# Editing an antibody Fv against TusB

The target was the sulfurtransferase complex subunit TusB from Shewanella.

Target sequence: MILHLIKDTPANSSALNTCLRYARKQTDSILLSGNAVNCLLQAEVLAHLADYKIYVSQEDVAARGLTRFLKQIEQVNYSEFVALSLKYDKVISW

Starting Fv, numbered sequentially along each chain: VH: EVHLLESGGNLVQPGGSLRLSCAASGFDLNLFYISWVRQAPGKGLEWVSGVLFVFKNIDYADAVKGRFTITRDNSKNTLYLQMNSLRAEDTAIYYCAKDNTLVPDWNHFSWGQGTLVTVSS VL: DIQMTQSPSSLSASVGDRVTITCQASQDIENFLAWYQQKPGKAPELRIYDASNLETGVPSRFSGSGSGTDFTFTISSLQPEDIATYYCQQEKHNPYTFGPGTKVDIK

Co-folded model of the target and the binder:
């Protein structure tokens, strides 16, 4: 079980696309932070994220004014991120 | 055009089972939060359950946990509410509703017309 | 669960009157509150989201305010087509509970 961390949008790096080649839908989760939280506002990107468990950084969502748009997605602060990461075998940053 | 069409409402005895359908057209139901909301005759609105399938988010009200289950059929773009161990207090019109919170689609916040479930001896 | 209350349970007013409905949450819900209008025999329709924002196509005579636990819905000049029951719904924590409704009639 792997927790995958993504900070960059597809426009700025290949991190998300590369992550999705290796992430397992049944066991892995993806945490979006930084500018990557904006990806969830694009229908094309949402389709690629289908069936993955998604988390977003609460701080990064709030800083970008996205709280209401992403209210249905589990938002984690730093202490919740630490607790979340302990549930996984590995944490991989992309 | 966005449409939601509920079906499957019927008369059923207490302890019985029923499956409701919510057929979506004009959008991919997996990408939007879809709720079941019920309204007993002459009463107010009660949220029953909701789902955002794209992120495996399924929630149930306490009154229906363990008795109701949401599933889907992607080939038909259809959401199902399986209702087991039905009780008289489950008698209501059941609506399915699309929320636009994830994708800014402001002209598509939509409710179906509802389907009537009657639980009576 | 978050309990929602509304006041009044019903009201009658004249065309052109200012109508005010209040909604109270049992705990802090920030601004995660919606207001719905339900006309007799029809499905509910969203009028206000995030406590104060008008849904697209909603007349400007409708407004909402408040945050935390106390919220207000206002119709600045009541029209005949505004006859309906109005519900608040909190969207902070599931179950996303509704208020009991306020029935608005014309005198």
């Amino acid at each position: 079980m792997i927790l995958h961390l993504i900070k960059d949008t597809p426009a700025n790096s290949s991190a998300l696309n590369t992550c999705l080649r290796y992430a397992r839908k049944q066991t892995d989760s993806i945490l979006l932070s930084g500018n990557a939280v904006n990806c969830l506002l694009q229908a094309e990107v949402l389709a690629h994220l289908a069936d993955y468990k998604i988390y977003v950084s609460q701080e990064d969502v709030a800083a970008r004014g996205l709280t209401r748009f992403l209210k249905q997605i589990e938002q984690v602060n730093y202490s919740e991120f630490v607790a979340l990461s302990l549930k996984y075998d590995k944490v991989i940053s992309w | 055009e966005v449409h939601l069409l509920e079906s499957g409402g019927n008369l059923v005895q207490p302890g019985g089972s029923l499956r409701l359908s919510c057929a979506a057209s004009g959008f991919d139901l997996n990408l939007f939060y879809i709720s079941w909301v019920r309204q007993a005759p002459g009463k107010g609105l009660e949220w029953v359950s909701g789902v955002l399938f794209v992120f495996k988010n399924i929630d149930y009200a306490d009154a229906v946990k363990g008795r109701f289950t949401i599933t889907r059929d992607n080939s038909k773009n259809t959401l199902y509410l399986q209702m087991n161990s039905l009780r008289a207090e489950d008698t209501a019109i059941y609506y399915c509703a699309k929320d636009n919170t994830l994708v800014p689609d402001w002209n598509h916040f939509s409710w179906g017309q509802g389907t009537l479930v009657t639980v009576s001896s | 669960d978050i309990q929602m209350t509304q006041s009044p349970s019903s009201l009658s007013a004249s065309v052109g009157d200012r109508v005010t409905i209040t909604c109270q949450a049992s705990q802090d819900i920030e601004n995660f509150l919606a207001w719905y209008q339900q006309k007799p025999g029809k499905a509910p329709e969203l009028r206000i989201y995030d406590a104060s924002n008008l849904e697209t196509g909603v007349p400007s005579r409708f407004s909402g305010s408040g945050s935390g636990t106390d919220f207000t819905f206002t119709i600045s000049s009541l029209q005949p087509e505004d006859i309906a029951t109005y519900y608040c719904q909190q969207e902070k924590h599931n179950p996303y509970t509704f208020g009991p409704g306020t029935k608005v009639d014309i005198k």

All complexes were modeled, so the structures and binding outcomes are predictions rather than measurements.

## Round 1: VH Asp99Tyr and Leu102Lys

Variant VH Asp99Tyr/Leu102Lys, modeled against the target, showed a loss in affinity. Both positions lie in CDR-H3, where Asp99 had grazed target Gln72 and Leu102 had packed against target Leu70. The variant had no reliable pose, but a charged lysine plausibly suited that nonpolar contact poorly. The starting design remained the parent sequence.

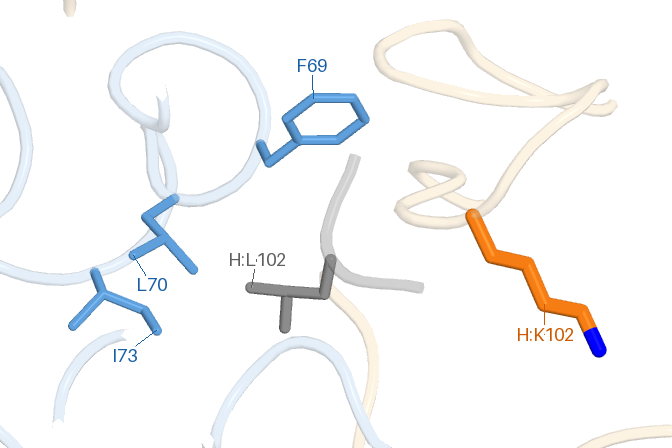
VH Leu102Lys overlaid on the parent pose near target Phe69, Leu70 and Ile73, with the old side chain gray, the new one orange and the target blue. In every panel, a dashed line is a polar contact in that particular model; some don't hold up in repeat predictions, and the text doesn't count them.

## Round 2: VH Leu52Asn, Lys56Glu, Leu102Phe and Trp106Ile

Following these four edits, the complex was predicted to be less stable, and they were dropped. In CDR-H2, Leu52 had brushed target Gln72, while Lys56 had hydrogen-bonded to the backbone of target Lys25 and Asp51. Trp106 had no steady contact. Glutamate may have repelled Asp51, or phenylalanine crowded the Leu102 site, but no dependable pose emerged to distinguish these explanations.

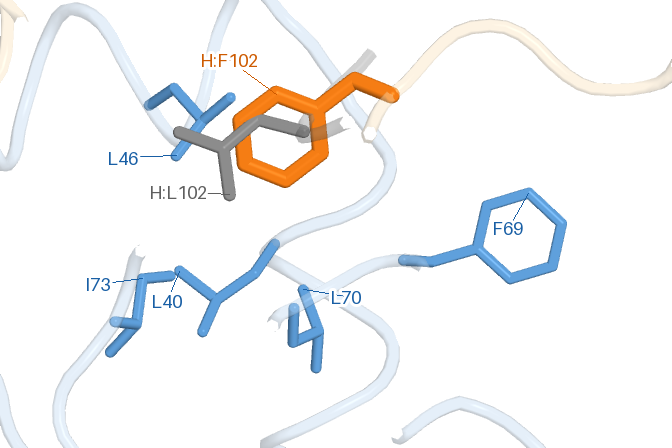
VH Leu102Phe among target Leu40, Leu46, Phe69, Leu70 and Ile73.

## Round 3: VH Tyr33Arg, Leu102Ile and Pro104Arg; VL Tyr96Thr

This combination seemed to diminish predicted affinity and was discarded. VH Tyr33 in CDR-H1 had rested against target Gln72, and VL Tyr96 in CDR-L3 had hydrogen-bonded to it. VH Pro104 had lightly touched target Leu41 and Phe69. The new pose was uncertain, though removing both aromatic partners of Gln72 and placing arginine by a nonpolar patch could each have hurt.

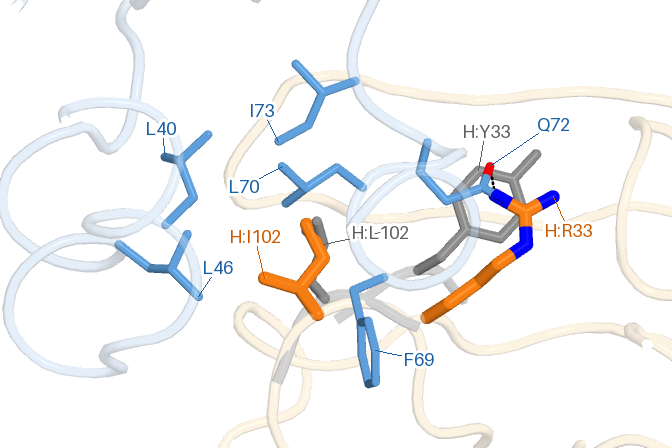
VH Leu102Ile and Tyr33Arg near target Leu46, Phe69, Leu70, Gln72 and Ile73.

## Round 4: VH Leu31Asn, Thr101Ser and Leu102Ser; VL Tyr49Arg

This variant's computed affinity for the target decreased, leaving the parent sequence unchanged. VH Leu31 and Leu102 had covered target Leu46 and Leu70, respectively, and small polar replacements probably covered them less well. VH Thr101 and framework VL Tyr49 had both skimmed target Arg68, which a new arginine might repel. The model could not place the variant with confidence.

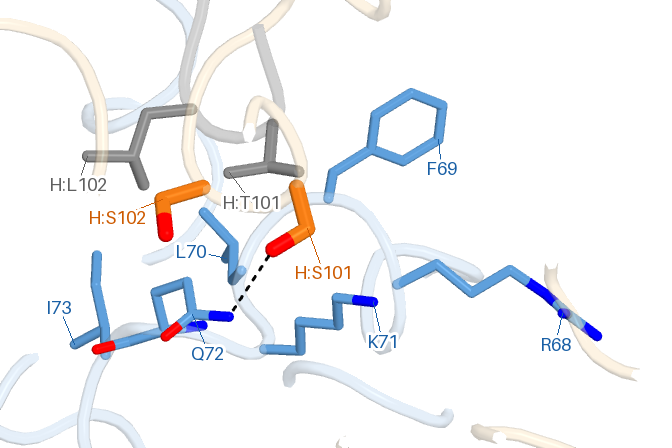
VH Leu102Ser and Thr101Ser beside target Arg68, Phe69, Leu70 and Gln72.

## Round 5: VH Tyr33Phe and Phe55Tyr

VH Tyr33Phe with Phe55Tyr was expected to lower affinity, and the pair was set aside. Phe55 in CDR-H2 had sat in a hydrophobic pocket of target Leu40, Leu46, Leu49, Ile54 and Ile73. A hydroxyl buried there might lack a hydrogen-bond partner. Without a reliable pose, that cost could not be separated from removing the hydroxyl at VH 33, beside target Gln72.

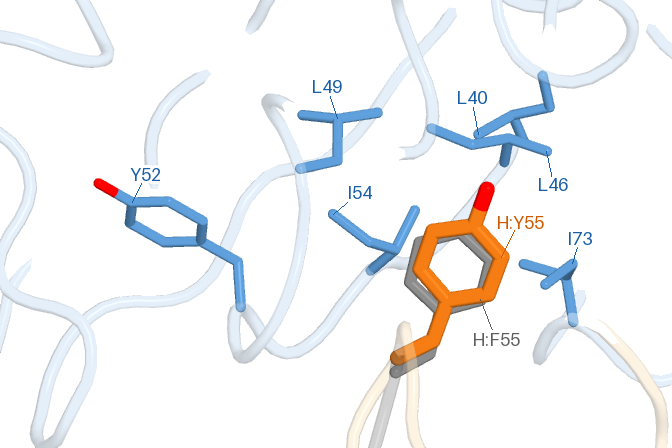
VH Phe55Tyr among target Leu40, Leu46, Leu49, Ile54 and Ile73.

## Round 6: VH Leu31Tyr and VL Phe32Leu

VH Leu31Tyr with VL Phe32Leu was predicted to make the binder more potent than the parent sequence. Tyr31 gave up leucine's packing on target Leu46 and only grazed target Ala47 and Ala50. In CDR-L1, Leu32 kept phenylalanine's contact with target Arg68 but lost that with Thr67. These thinner contacts did not explain the gain. The variant became the parent sequence.

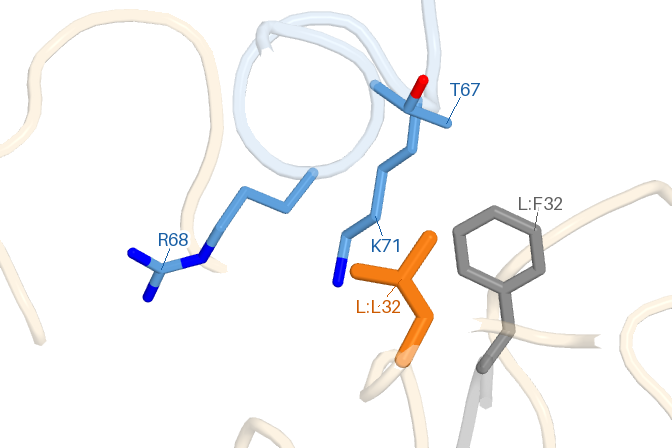
VL Phe32Leu beside target Thr67, Arg68 and Lys71.

## Round 7: VH Tyr33Phe and VL Glu91Asp

Variant VH Tyr33Phe/VL Glu91Asp showed a large gain in modeled affinity, and both edits were carried forward. Phe33 still packed on target Gln72. In CDR-L3, Asp91 kept the salt bridge to target Lys71 and exchanged packing for a backbone hydrogen bond with that residue. The shorter acid may have allowed a closer fit, although neither edit was isolated.

Elsewhere, VH Tyr31 settled against target Ala47 and VH Thr101 against Lys71. VH Lys56 lost its hydrogen bond to the target Asp51 backbone but replaced VH Arg72 as that residue's salt-bridge partner. The tolerance of Phe33 here suggested that Phe55Tyr had been the liability in round 5.

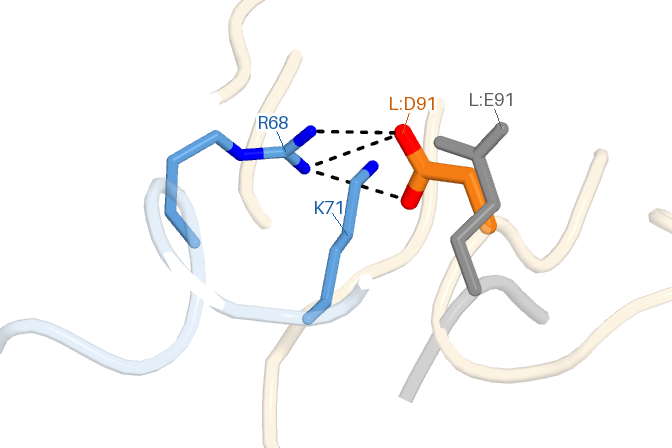
VL Glu91Asp beside target Arg68 and Lys71.

## Round 8: VH Phe33His, Val54Thr, Phe55Ile and Leu102Lys

Following these edits, the modeled complex was far less stable, and none was kept. In the parent sequence, Leu102 now packed on target Leu46 and Ile73, with a backbone hydrogen bond to Phe69. Phe33 contacted target Gln72, Val54 contacted Ala50, and Phe55 filled the pocket. No trustworthy pose emerged, but making all four smaller or more polar likely weakened the hydrophobic core.

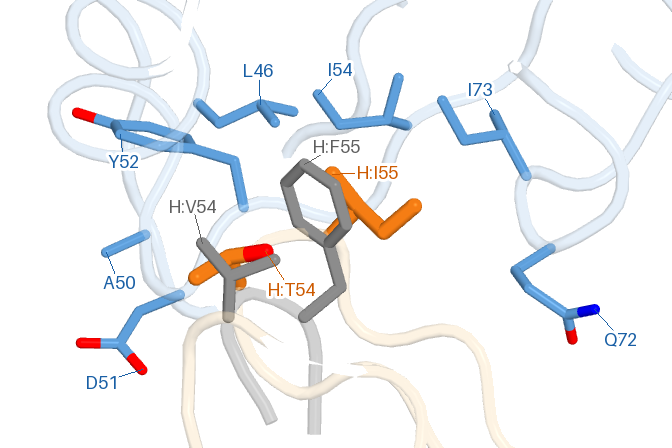
VH Phe55Ile and Val54Thr near target Leu46, Ala50, Asp51, Ile54 and Ile73.

## Round 9: VH Phe33Gly and Leu102Ser

VH Phe33Gly with Leu102Ser seemed to diminish predicted affinity sharply, so the parent sequence stood. Glycine removed the ring against target Gln72, and serine offered little to cover target Leu46 and Ile73. Both probably left gaps, though the pose was too uncertain to show them.

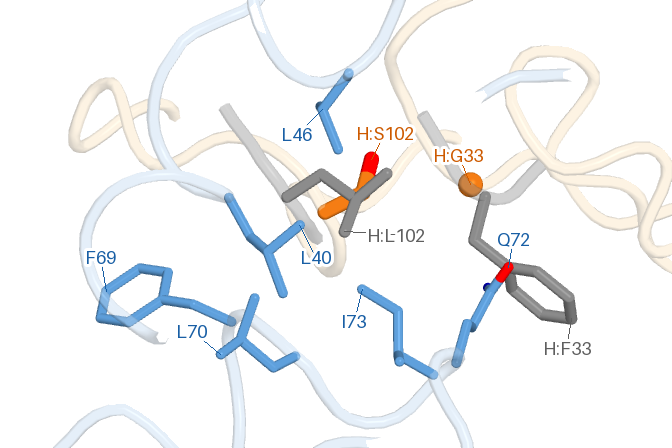
VH Leu102Ser and Phe33Gly near target Leu46, Phe69, Gln72 and Ile73.

## Round 10: VH Leu52Val, Lys56Glu and Thr101Ser; VL Tyr96Phe

This variant's predicted affinity fell steeply, and it was discarded. VH Lys56Glu reversed the charge facing target Asp51, and VL Tyr96Phe removed the hydroxyl available to bond with target Gln72. The other edits trimmed side chains near target Lys71, Gln72 and Ile73. With no dependable pose, the loss could not be assigned to one edit.

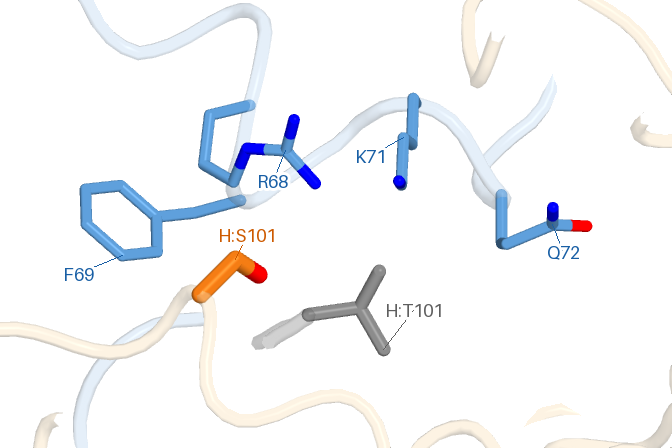
VH Thr101Ser overlaid on the parent pose beside target Arg68, Phe69, Lys71 and Gln72.

## Round 11: VH Phe53Val, Asn57Lys and His108Pro; VL Glu30Leu

These four edits were expected to raise affinity, and the variant became the parent sequence. VL Leu30 in CDR-L1 packed against target Thr67, which glutamate had only brushed. VH Lys57 preserved asparagine's hydrogen bond to the target Gln72 backbone. VH 53 and 108 made no steady contact before or after.

VH Leu52 also packed against target Gln72 and Ile73, and VH Tyr31 moved from target Ala47 to Ala43. Meanwhile, VH Val54 and Lys56 lost their polar links to target Asp51. Better packing may have outweighed those losses.

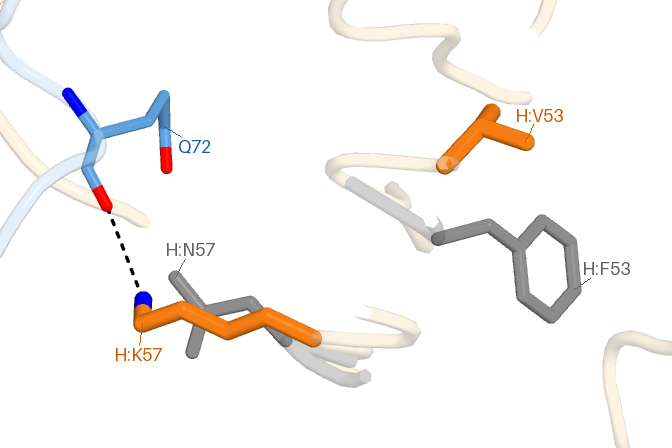
VH Asn57Lys and Phe53Val, shown with target Gln72.

## Round 12: VH Phe33Asn, Lys57Ser and Phe109Asp; VL Tyr96Asp

This set was predicted to render the binder far less potent than the parent sequence, which was retained. VH Phe33, VH Lys57 and VL Tyr96 had all engaged target Gln72, with Tyr96 also bonding to Lys71. VH Phe109 in CDR-H3 had packed on target Arg68. The pose was unresolved, but short polar residues probably could not replace the rings, even with acids near basic target residues.

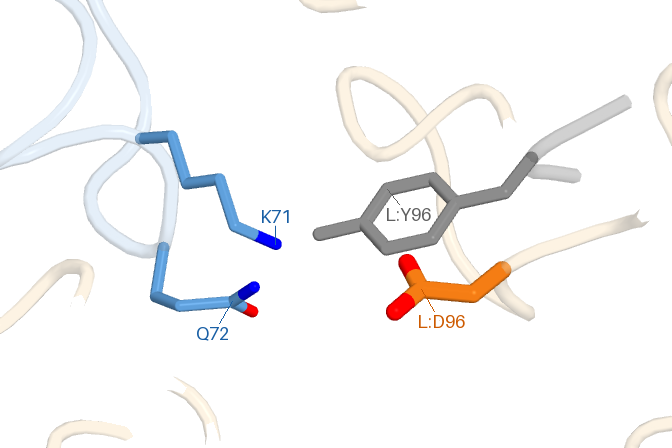
VL Tyr96Asp beside target Lys71 and Gln72.

## Round 13: VH Asn100Ser and Thr101Val; VL Ile29Val and Asp91Glu

This variant, modeled against the target, showed a large loss in affinity and was dropped. VL Glu91 kept the salt bridge to target Lys71 but lost aspartate's backbone hydrogen bond and its bridge to Arg68, again suggesting that the shorter acid fitted better. VH Ser100 only skimmed target Phe69, where asparagine had packed. VH Val101 added packing on target Lys71, and VL 29 remained without steady contact. CDR-H2 also lost contacts with target Ala50, Gln72 and Ile73.

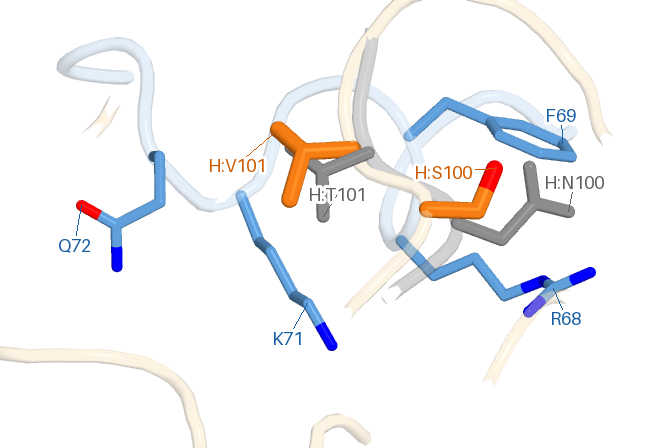
VH Thr101Val and Asn100Ser beside target Arg68, Phe69, Lys71 and Gln72.

## Round 14: VH Phe109Tyr and VL Ser52Thr

Following VH Phe109Tyr and VL Ser52Thr, the complex was computed to be much less stable, and neither was kept. Tyr109 retained packing on target Arg68 and added a hydrogen bond, while VL 52 had no steady contact in either form. VH Lys56 regained its bridge to target Asp51, but VH Leu52, Val54 and Lys57 lost contacts with target Ile73, Ala50 and Gln72, respectively. The new polar bonds may have come at the expense of the CDR-H2 fit.

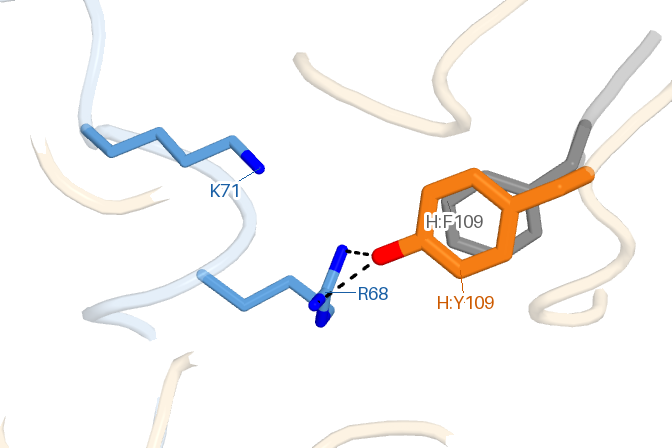
VH Phe109Tyr beside target Arg68 and Lys71.

## Round 15: VH Lys57His and Phe109Trp; VL Leu32Asp and Asp50Glu

These edits seemed to diminish modeled affinity greatly and were discarded. VH Trp109 and VL Asp32 both lost their predecessors' packing on target Arg68. In CDR-L2, VL Glu50 kept the salt bridge to Arg68 and packed against it, but VL Asp91 lost its own bridge. VH His57 no longer bonded to target Gln72, and CDR-H3 lost packing on target Ala43 and Phe69. Extra negative charge apparently could not make up for the lost fit.

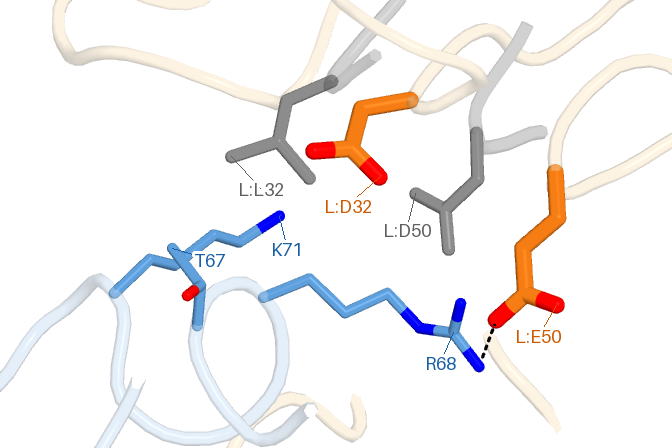
VL Asp50Glu and Leu32Asp beside target Thr67, Arg68 and Lys71.

## Round 16: VH Phe55Met; VL Asp50Tyr, Asp91Glu and Asn94Phe

This variant's predicted affinity decreased sharply, and it was not kept. The pose shifted, and VH Met55 reached only target Leu46 and Ile54, probably underfilling the pocket. VL Tyr50 gained packing and backbone hydrogen bonds at target Thr67 and Lys71, but neither it nor VL Glu91 formed a salt bridge with Arg68. VL Phe94 lost asparagine's hydrogen bond to target Gln72.

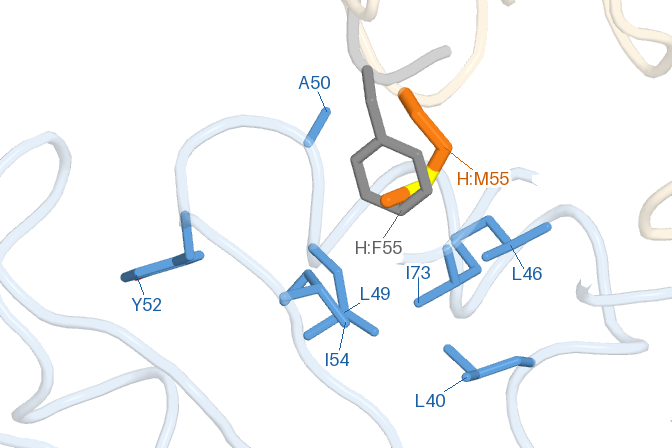
VH Phe55Met among target Leu40, Leu46, Leu49, Ala50, Ile54 and Ile73.

## The final design

The best design came from round 11, with a confidently modeled interface and far better predicted binding than the start. It carried VH Leu31Tyr, Tyr33Phe, Phe53Val, Asn57Lys and His108Pro, plus VL Glu30Leu, Phe32Leu and Glu91Asp.

Final sequence: VH: EVHLLESGGNLVQPGGSLRLSCAASGFDLNYFFISWVRQAPGKGLEWVSGVLVVFKKIDYADAVKGRFTITRDNSKNTLYLQMNSLRAEDTAIYYCAKDNTLVPDWNPFSWGQGTLVTVSS VL: DIQMTQSPSSLSASVGDRVTITCQASQDILNLLAWYQQKPGKAPELRIYDASNLETGVPSRFSGSGSGTDFTFTISSLQPEDIATYYCQQDKHNPYTFGPGTKVDIK

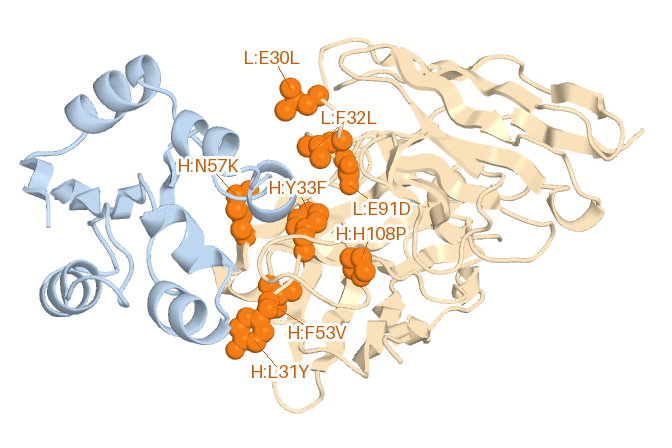
The final complex, with the target pale blue, the binder pale orange and side chains that differ from the start as orange spheres.

## What TusB wants from a binder

Every round combined edits, so individual preferences remain inferences. The predictions favored hydrophobic coverage of the target surface around Leu40, Leu46, Leu49, Ala50, Ile54 and Ile73. VH Phe55 filled the pocket, supported by VH Tyr31, Leu52, Val54 and Leu102, while VH Asn100 and Pro104 covered target Phe69. Every variant that replaced Phe55 or Leu102 fared worse.

At target Arg68 and Lys71, the models favored short acids at VL 50 and 91, alongside VH Asp99, with nonpolar packing on Arg68 from VH Phe109 and VL Leu32. VL Leu30 covered neighboring target Thr67. Target Gln72 was best served by a ring at VH 33 and hydrogen bonds from VH Lys57, VL Asn94 and VL Tyr96.

The predictions argued against shrinking the hydrophobic anchors or making them polar, lengthening VL Asp91, placing an acid at VH 56, and adding polar bonds at the cost of CDR-H2 packing.